# Side-chain swaps in a nanobody against a DUF309 protein

The target is a DUF309 domain-containing protein from Ignavibacteria, possibly a single domain of it.

Target sequence: MFKQIEEGVKLFNEHDFFAAHDFFENLWMNAESSDRLFFQGMLQISVGGYHLLNQNYKGSLSQYKKGTEKLTNYLPDYKGIQLDILLQKIDNIIQDLEIYFSQGKIEITSNKIPKIEKI

Starting nanobody, numbered sequentially along the chain: QVQLVESGGGLVQAGDSLTLSCAASGRTFKTYSMGWFRQHPGKEREFVASITFLSNRTYYADSVKGRFTISRDDVKNMVYLQMNSLKPEDTAVYYCAASKSIWIVTGPEDYDYWGQGTQVTVSS

This is the structural model for those sequences.
């Protein structure tokens, strides 16, 4: 189970979000129906991370929200990763992005950039 | 289908505290955002408070900030509204509501399921 996504998780945790989204997009295109939303959600949070690092905060917020919505169907853990922890970290970034759009200030430190944890 | 039943309303004096409860039952509502609305006589329902599932993020109408606290207990499937420092203008029918959205939403049109309401009356 984890072996299927292991390379994508490694890329994500290295903050190579473009490569991570390519990896999960490939899995999504070939997924069985039960996994389709999972891989789509994983690719969307990867795109969210890509946009965040490139200061496209509108794109980041949109993709993080869409990905999170899909991934809540797989809580708390799926394919050997702790989704509950991951989605809580992403929700904190979503909150920061929403504050940015209401108040014009954003401070995203490197320790807020999400990493996926194994079970 | 989600069913919501409010309780805890009543008559209190200005300055008192009151806790409203909302029992949720039915199919899966676990990831839903929950909210409280209130309706004054002859007025539209107005937003009071909302709470999310993922991080228990809360959002309050300005008129109740600092006085009201929304919380949830997902083991018991309960949502609460703690109302402190009650004022006569808090007099209303209070409604519990659930949204299929996982995010904070504040409009009545964003909520899919509603309770029957419980009356809160605050005398001076």
């Amino acid at each position: 189970m984890f072996k299927q996504i292991e390379e994508g998780v490694k890329l994500f945790n290295e903050h190579d979000f473009f490569a991570a989204h390519d990896f999960f997009e490939n899995l999504w295109m070939n997924a069985e129906s039960s996994d389709r939303l999972f891989f789509q959600g994983m690719l969307q949070i990867s795109v969210g991370g890509y946009h965040l690092l490139n200061q496209n905060y509108k794109g980041s917020l949109s993709q993080y929200k869409k990905g999170t919505e899909k991934l809540t169907n797989y809580l708390p853990d799926y394919k050997g990763i702790q989704l509950d922890i991951l989605l809580q970290k992403i929700d904190n970034i979503i909150q920061d992005l929403e504050i940015y759009f209401s108040q014009g200030k954003i401070e995203i430190t490197s320790n807020k950039i999400p990493k996926i944890e194994k079970i | 289908q989600v069913q919501l039943v409010e309780s805890g309303g009543g008559l209190v004096q200005a300055g008192d505290s009151l806790t409203l409860s909302c029992a949720a039952s039915g199919r899966t509502f676990k990831t839903y955002s929950m909210g409280w609305f209130r309706q004054h006589p002859g007025k539209e329902r107005e937003f009071v408070a909302s709470i999310t599932f993922l991080s228990n993020r809360t959002y309050y109408a300005d008129s109740v900030k600092g006085r009201f606290t929304i919380s949830r207990d997902d083991v018991k499937n309960m949502v609460y509204l703690q109302m402190n420092s009650l004022k006569p203008e808090d007099t209303a029918v209070y409604y519990c509501a659930a949204s299929k959205s996982i995010w904070i939403v504040t409009g009545p049109e964003d909520y899919d399921y509603w309770g029957q309401g419980t009356q809160v009356t605050v005398s001076s």

Nothing here was measured in the laboratory: all structures and effects on binding are computed predictions.

## Trial 1: Arg57→Asn

Arg57→Asn yields a binder that is predicted to grip the target far less firmly than the parent, meaning the best design so far. In the parent, Arg57 reaches out from the nanobody's CDR2 loop, forms salt bridges with target Asp91 and Glu98, and lies against target Gln95. Asparagine is much shorter and has no charge to offer these carboxylates. The variant cannot be placed on the target with confidence, which suggests that the arginine helps anchor the whole complex. The starting design remains the parent.

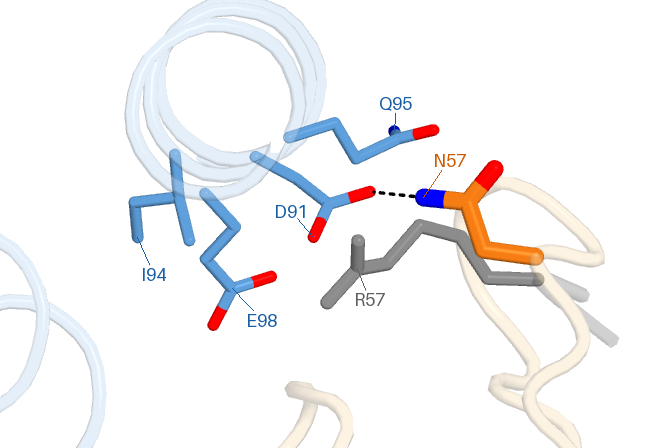
Arg57→Asn near target Asp91, Ile94, Gln95 and Glu98, with the old side chain in gray, the new one in orange and target residues in blue. Each close-up shows one of several predicted models, with close polar atoms joined by dashes; only those that persist from model to model count as bonds in the text.

## Trial 2: Ser55→Thr

The prediction is that Ser55→Thr weakens binding severely. Ser55, also in CDR2, hydrogen-bonds to target Asp91, but with threonine no reliable binding mode emerges. Threonine keeps the hydroxyl and adds a methyl group on the β-carbon. That branch, close to the backbone, may strain the loop or turn the hydroxyl away from its partner. Serine is retained.

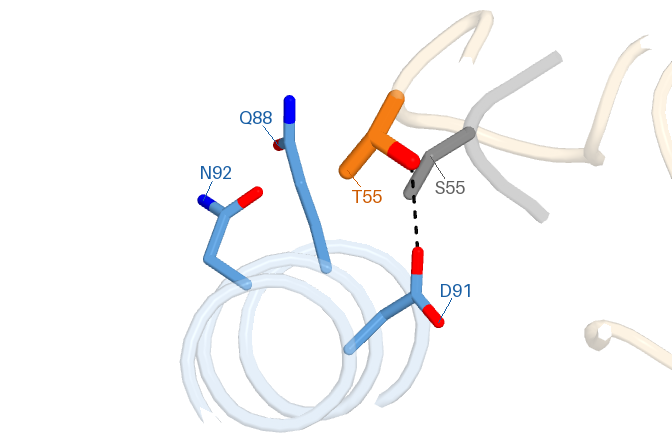
Ser55→Thr beside target Gln88, Asp91 and Asn92.

## Trial 3: Leu54→Tyr

As modelled, Leu54→Tyr is a heavy loss for binding. The parent's Leu54, in CDR2, only grazes target Thr68, Thr72, Leu75, Leu87, Gln88 and Asp91, and the variant's position on the target is uncertain. Light contact does not necessarily mean spare room. With neighbours on several sides, a long, rigid phenol ring may not fit where a compact leucine does. The swap is dropped.

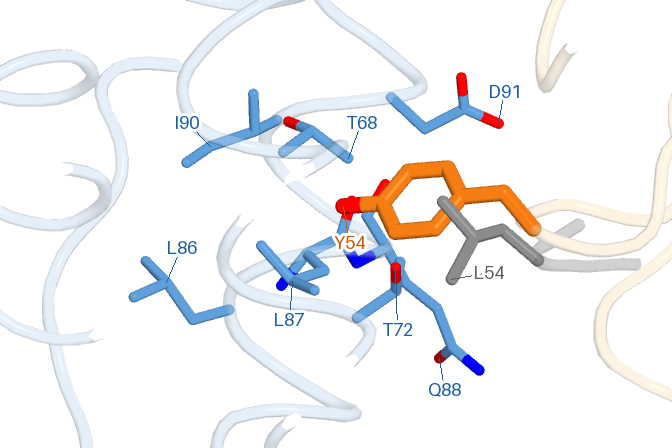
Leu54→Tyr laid onto the parent's pose, among target residues including Thr68, Thr72, Leu87, Gln88 and Asp91.

## Trial 4: Arg57→Gly

Arg57→Gly is expected to weaken binding drastically. Glycine leaves the binder no side chain here to pair with target Asp91 and Glu98 or to rest on Gln95, and it also makes a backbone more flexible. Either effect could explain why the variant finds no dependable fit. Arg57 stays.

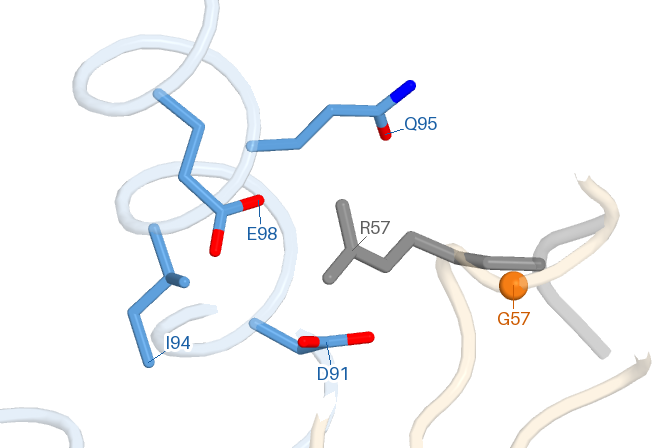
Arg57→Gly superposed on the parent's pose, with target Asp91, Ile94, Gln95 and Glu98.

## Trial 5: Ser55→His

Ser55→His gives a binder whose computed hold on the target is much weaker than the parent's. The serine's hydrogen bond to target Asp91 gives way to a complex too uncertain to interpret. Histidine can donate a hydrogen bond in principle, but its ring is bulky and must approach at the right angle. It may be hard to accommodate so close to the target helix. The parent is unchanged.

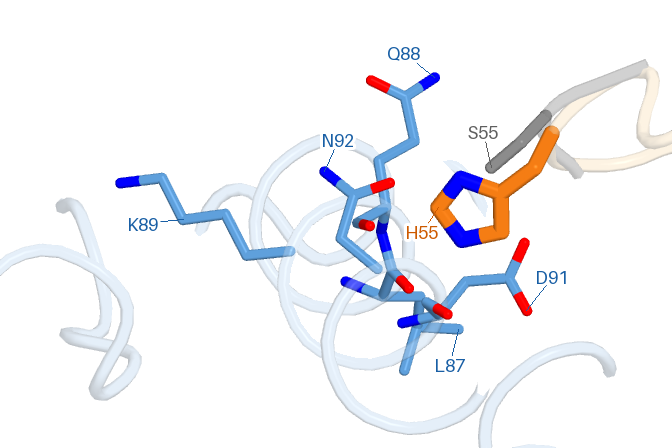
Ser55→His laid onto the parent's pose, next to target Leu87, Gln88, Lys89, Asp91 and Asn92.

## Trial 6: Arg57→Trp

The calculations suggest that Arg57→Trp greatly weakens binding. Tryptophan has ample surface to cover target Gln95, yet it cannot replace the binder's salt bridges to Asp91 and Glu98. No convincing arrangement of the complex is found. A large, mostly nonpolar ring is probably a poor partner for this acidic patch, so size alone does not appear to be what arginine contributes. The swap is discarded.

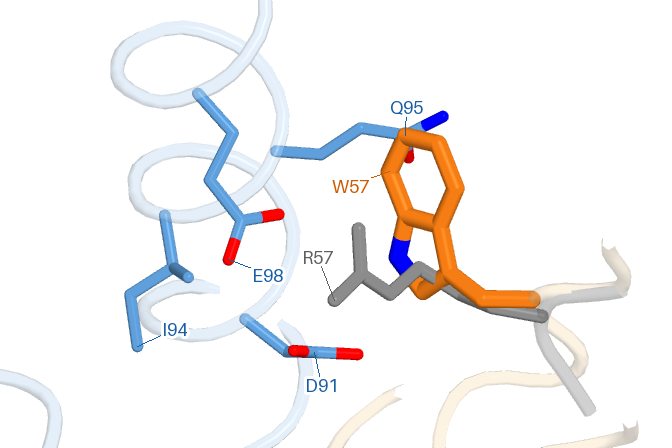
Arg57→Trp overlaid on the parent's pose, near target Asp91, Ile94, Gln95 and Glu98.

## Trial 7: Ile102→Val

In the prediction, Ile102→Val is a major loss for binding. Ile102, in the binder's CDR3, nestles against Thr68, Glu69 and Thr72 on a target helix. Those residues are polar, but their methyl and methylene groups provide a surface for an aliphatic side chain. Valine is only one carbon smaller, yet the variant has no well-defined placement. The likely inference is that this contact depends on a close match of shape. Isoleucine is kept.

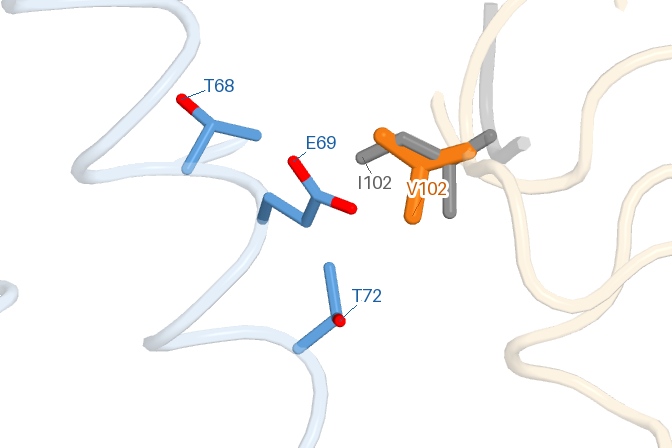
Ile102→Val facing target Thr68, Glu69 and Thr72.

## Trial 8: Ser33→Thr

Ser33→Thr is expected to improve binding. Position 33 lies in the binder's CDR1, and neither serine nor threonine makes a lasting contact with the target there. The contacts therefore do not explain the gain. One possibility is that the added methyl group steadies the neighbouring binding loops from within the nanobody. The Thr33 variant becomes the parent.

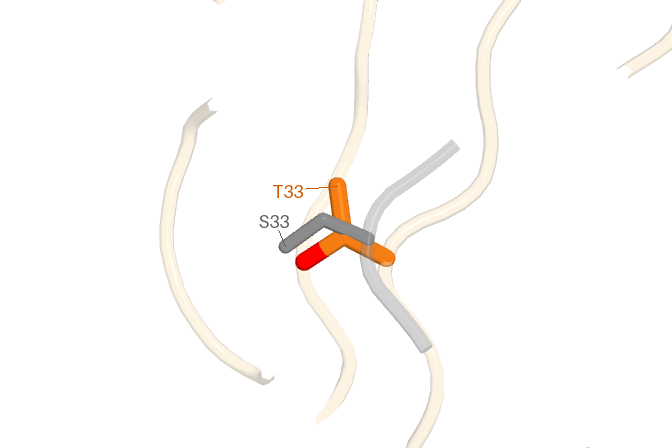
Ser33→Thr, with no target residue close enough to be drawn.

## Trial 9: Phe53→Tyr

Phe53→Tyr yields a binder that is predicted to grip the target about as firmly as the parent does. Phe53, in CDR2, leans on Leu75 in a target loop, whereas tyrosine only brushes that leucine. The aromatic ring is preserved, and the added hydroxyl gains no evident partner on the target. A snug contact with Leu75 thus seems dispensable, at least with the ring still present. With no advantage to the swap, Phe53 stays.

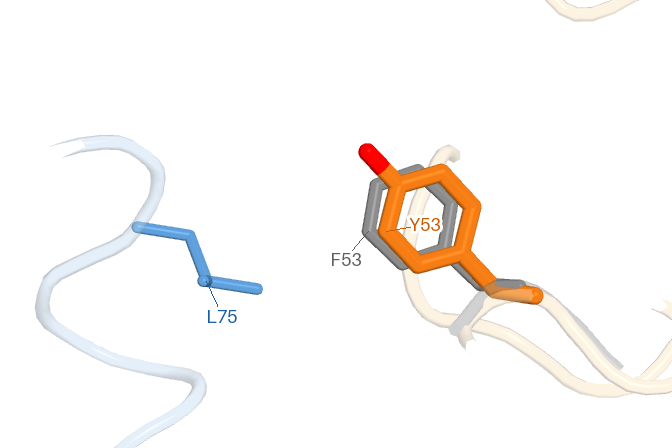
Phe53→Tyr alongside target Leu75.

## Trial 10: Phe29→Tyr

The modelling indicates that Phe29→Tyr leaves binding essentially unchanged. Neither ring makes a persistent contact with the target from this CDR1 position. A phenylalanine here commonly helps support the loop in antibody domains, and tyrosine can plausibly do the same. The parent keeps Phe29.

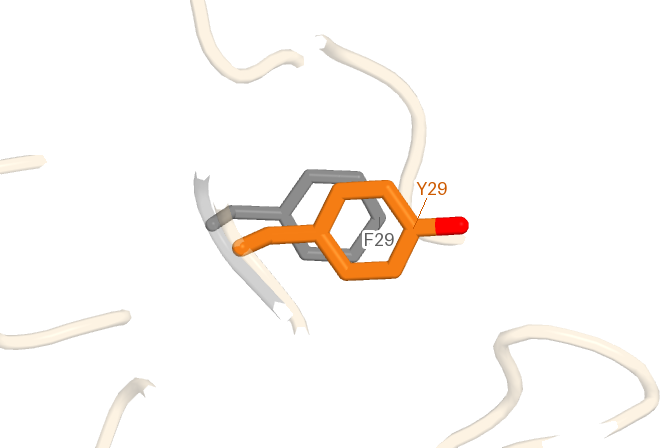
Phe29→Tyr, with no target residue near enough to appear.

## Trial 11: Arg57→His

By the computed comparison, Arg57→His is a clear loss for binding. The binder's histidine still rests against target Gln95, but the salt bridges to Asp91 and Glu98 disappear. Histidine is shorter than arginine and mostly uncharged at neutral pH, so contact with Gln95 evidently does not make up for the missing interactions.

The penalty is milder than for the earlier swaps at this position. However, the parent now carries Thr33, so the difference cannot be assigned to histidine alone. Arg57 is retained.

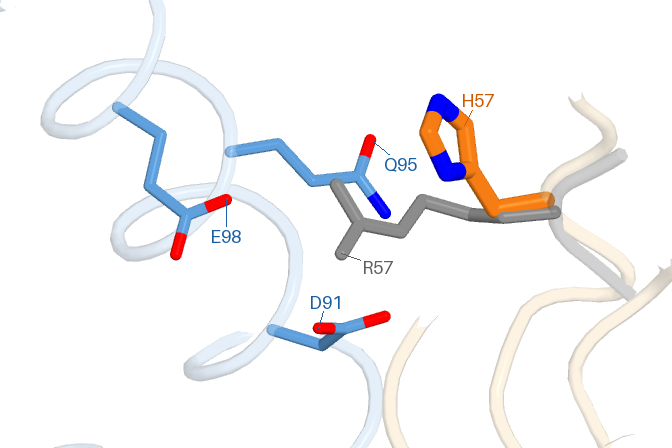
Arg57→His beside target Asp91, Gln95 and Glu98.

## Trial 12: Ser55→Asn

Ser55→Asn is expected to strengthen binding. The binder's Asn55 preserves the hydrogen bond that serine makes to target Asp91. It also hydrogen-bonds to the backbone of target Gln88 and sits closely against that residue.

Asparagine's amide reaches farther than a serine hydroxyl, without threonine's β-branch or histidine's ring. That combination probably lets it span neighbouring turns of the target helix, although the other two swaps were tested before Thr33 was present. The variant, carrying Thr33 and Asn55, becomes the parent.

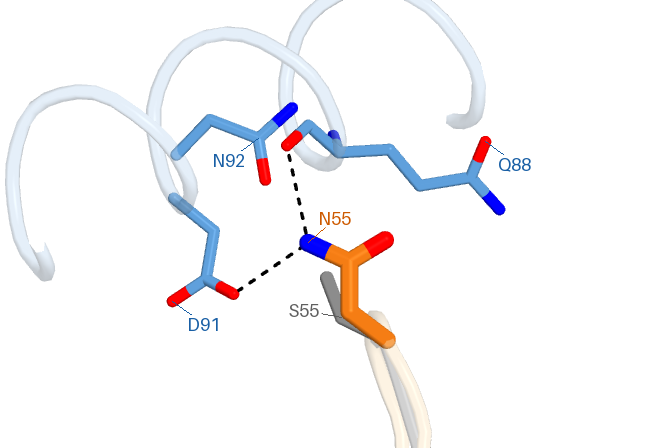
Ser55→Asn next to target Gln88, Asp91 and Asn92.

## Trial 13: Arg57→Gln

Arg57→Gln produces a binder with a far weaker predicted grip than the parent's. In this parent, binder Arg57 has a somewhat different set of partners: it keeps the salt bridge to target Asp91 and the contact with Gln95, but hydrogen-bonds to Asn92 and no longer pairs with Glu98. Glutamine can form hydrogen bonds, yet it is shorter and neutral, and the variant does not settle into a trustworthy pose. Polarity alone appears insufficient, and the swap is dropped.

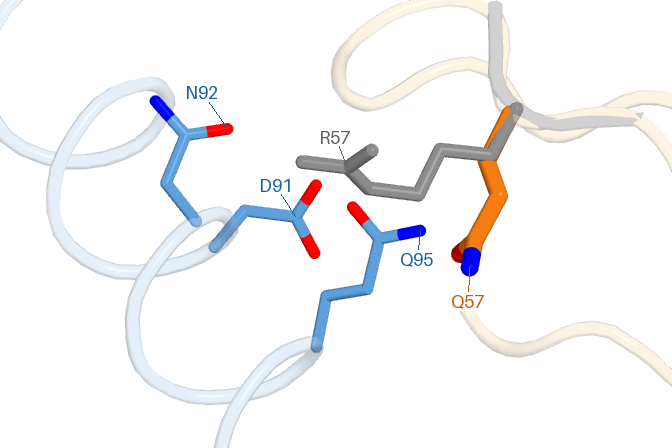
Arg57→Gln laid onto the parent's pose, with target Asp91, Asn92 and Gln95.

## Trial 14: Arg57→Leu

The prediction for Arg57→Leu is a steep fall in binding strength. Leucine might imitate the hydrocarbon stem of the binder's arginine against target Gln95, but it can form neither the salt bridge to Asp91 nor the hydrogen bond to Asn92. How the variant would sit on the target is unresolved. As with tryptophan, nonpolar surface seems a poor exchange for those polar interactions. Arg57 remains.

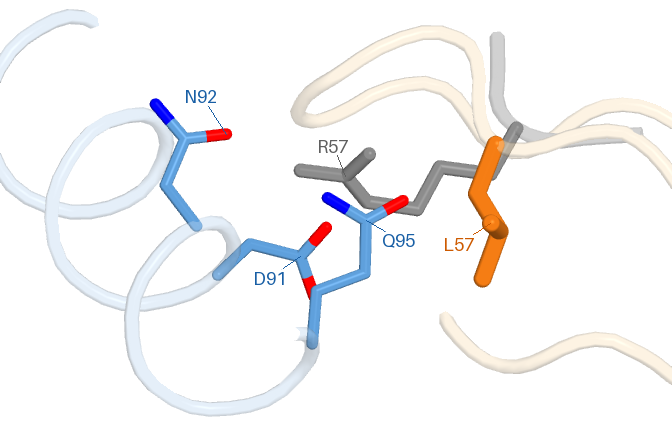
Arg57→Leu near target Asp91, Asn92 and Gln95.

## Trial 15: Ile102→Phe

As computed, Ile102→Phe is a large setback for binding. The binder's isoleucine fits against target Thr68, Glu69 and Thr72, while phenylalanine leaves the docking in doubt. Its broad, flat ring may hold CDR3 away from the helix. Since the smaller valine also fares badly, this site appears to select for a particular size and shape more than for hydrophobicity in general. The parent keeps Ile102.

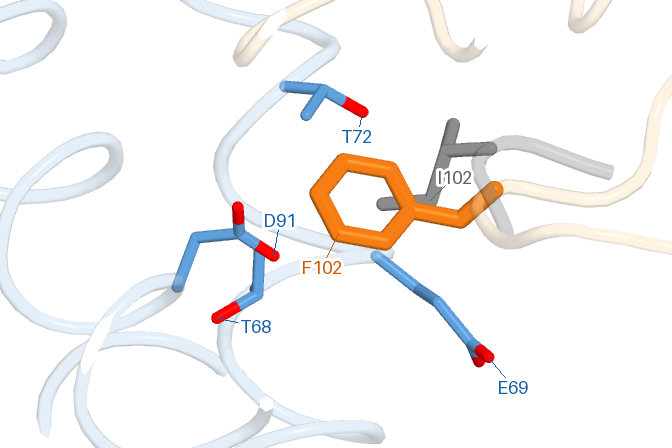
Ile102→Phe superposed on the parent's pose, with target Thr68, Glu69, Thr72 and Asp91.

## Trial 16: Phe53→Ala

Phe53→Ala is expected to weaken binding sharply. In the current parent, binder Phe53 makes only glancing contact with target Leu75, yet cutting it back to a methyl group leaves no credible model of the complex. So light a contact hardly explains so large an effect. Because tyrosine is tolerated, a reasonable inference is that the ring supports the shape of CDR2, which also presents Leu54, Asn55 and Arg57. The swap is not kept.

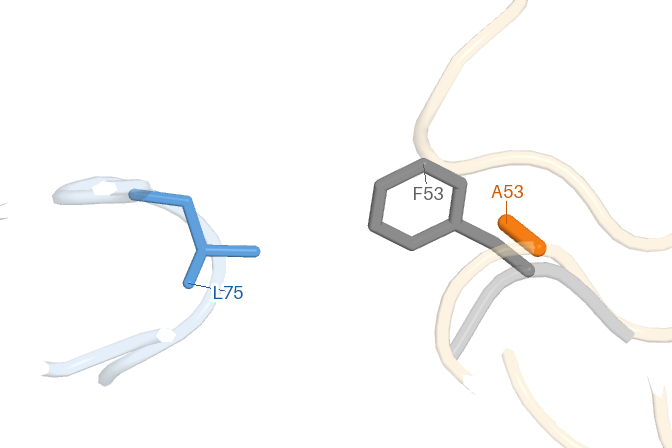
Phe53→Ala overlaid on the parent's pose, beside target Leu75.

## Trial 17: Arg57→Lys

Arg57→Lys yields a binder that is predicted to hold the target much less firmly than the parent does. Lysine preserves the positive charge, but the variant has no reliable binding mode. Arginine ends in a flat guanidinium group that can donate hydrogen bonds in several directions, letting the binder engage target Asp91 and Asn92 together while lying along Gln95. Lysine's shorter chain and compact ammonium tip probably cannot reproduce that geometry. Charge alone seems insufficient, and Arg57 stays.

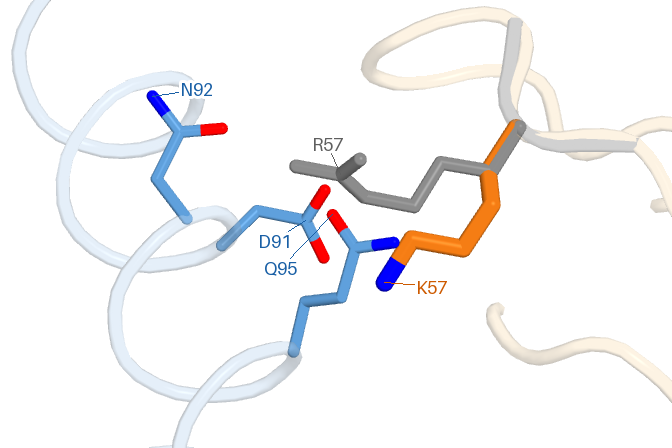
Arg57→Lys laid onto the parent's pose, near target Asp91, Asn92 and Gln95.

## The resulting design

The best design is the one from trial 12, which differs from the start by Ser33→Thr/Ser55→Asn. It is predicted to bind far better than the starting nanobody, and its interface is modelled with confidence.

Final sequence: QVQLVESGGGLVQAGDSLTLSCAASGRTFKTYTMGWFRQHPGKEREFVASITFLNNRTYYADSVKGRFTISRDDVKNMVYLQMNSLKPEDTAVYYCAASKSIWIVTGPEDYDYWGQGTQVTVSS

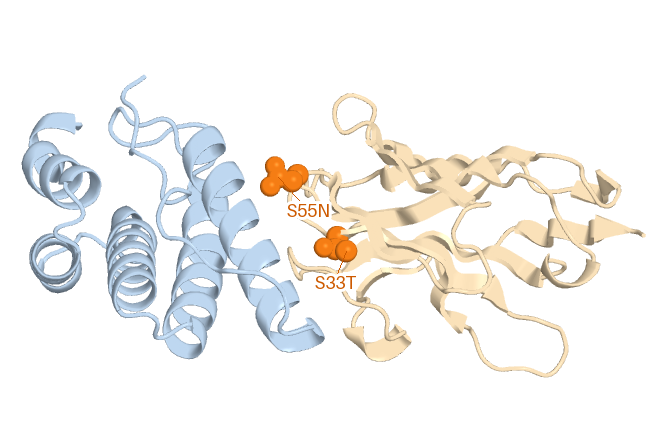
The whole final complex, with the target in pale blue, the binder in pale orange and the changed side chains, Thr33 and Asn55, as orange spheres.

## What this target wants from a binder

The predictions favor a binder that engages two helical stretches of the target. On the stretch from Leu87 to Gln95, target Asp91 is the focus of CDR2. Binder Arg57 forms a salt bridge to it while also engaging Asn92 and Gln95, and no replacement tested matches arginine. Position 55 does best with asparagine, whose small amide reaches both Asp91 and the Gln88 backbone. Leu54 supplies a compact aliphatic side chain that, in the final model, sits against target Leu87 and Asp91.

On the stretch from Lys65 to Thr72, the predictions favor closely fitted nonpolar side chains from CDR3. Binder Ile102 covers target Thr68, Glu69 and Thr72. Binder Trp103 lies against Lys65, Thr68 and Glu69, reaches across to Ile94 and hydrogen-bonds to Glu69, although its importance is not tested by any swap. Beyond these main contacts, the models prefer an aromatic ring at binder position 53 and threonine over serine at 33, possibly for loop support.

The changes that the predictions disfavor are replacing Arg57, even with lysine; putting threonine or histidine at 55; enlarging Leu54 to tyrosine; exchanging Ile102 for valine or phenylalanine; and removing the ring at 53. Several of these look conservative on paper, so the modelled interface appears to depend on the reach and shape of each side chain as much as on its chemical class.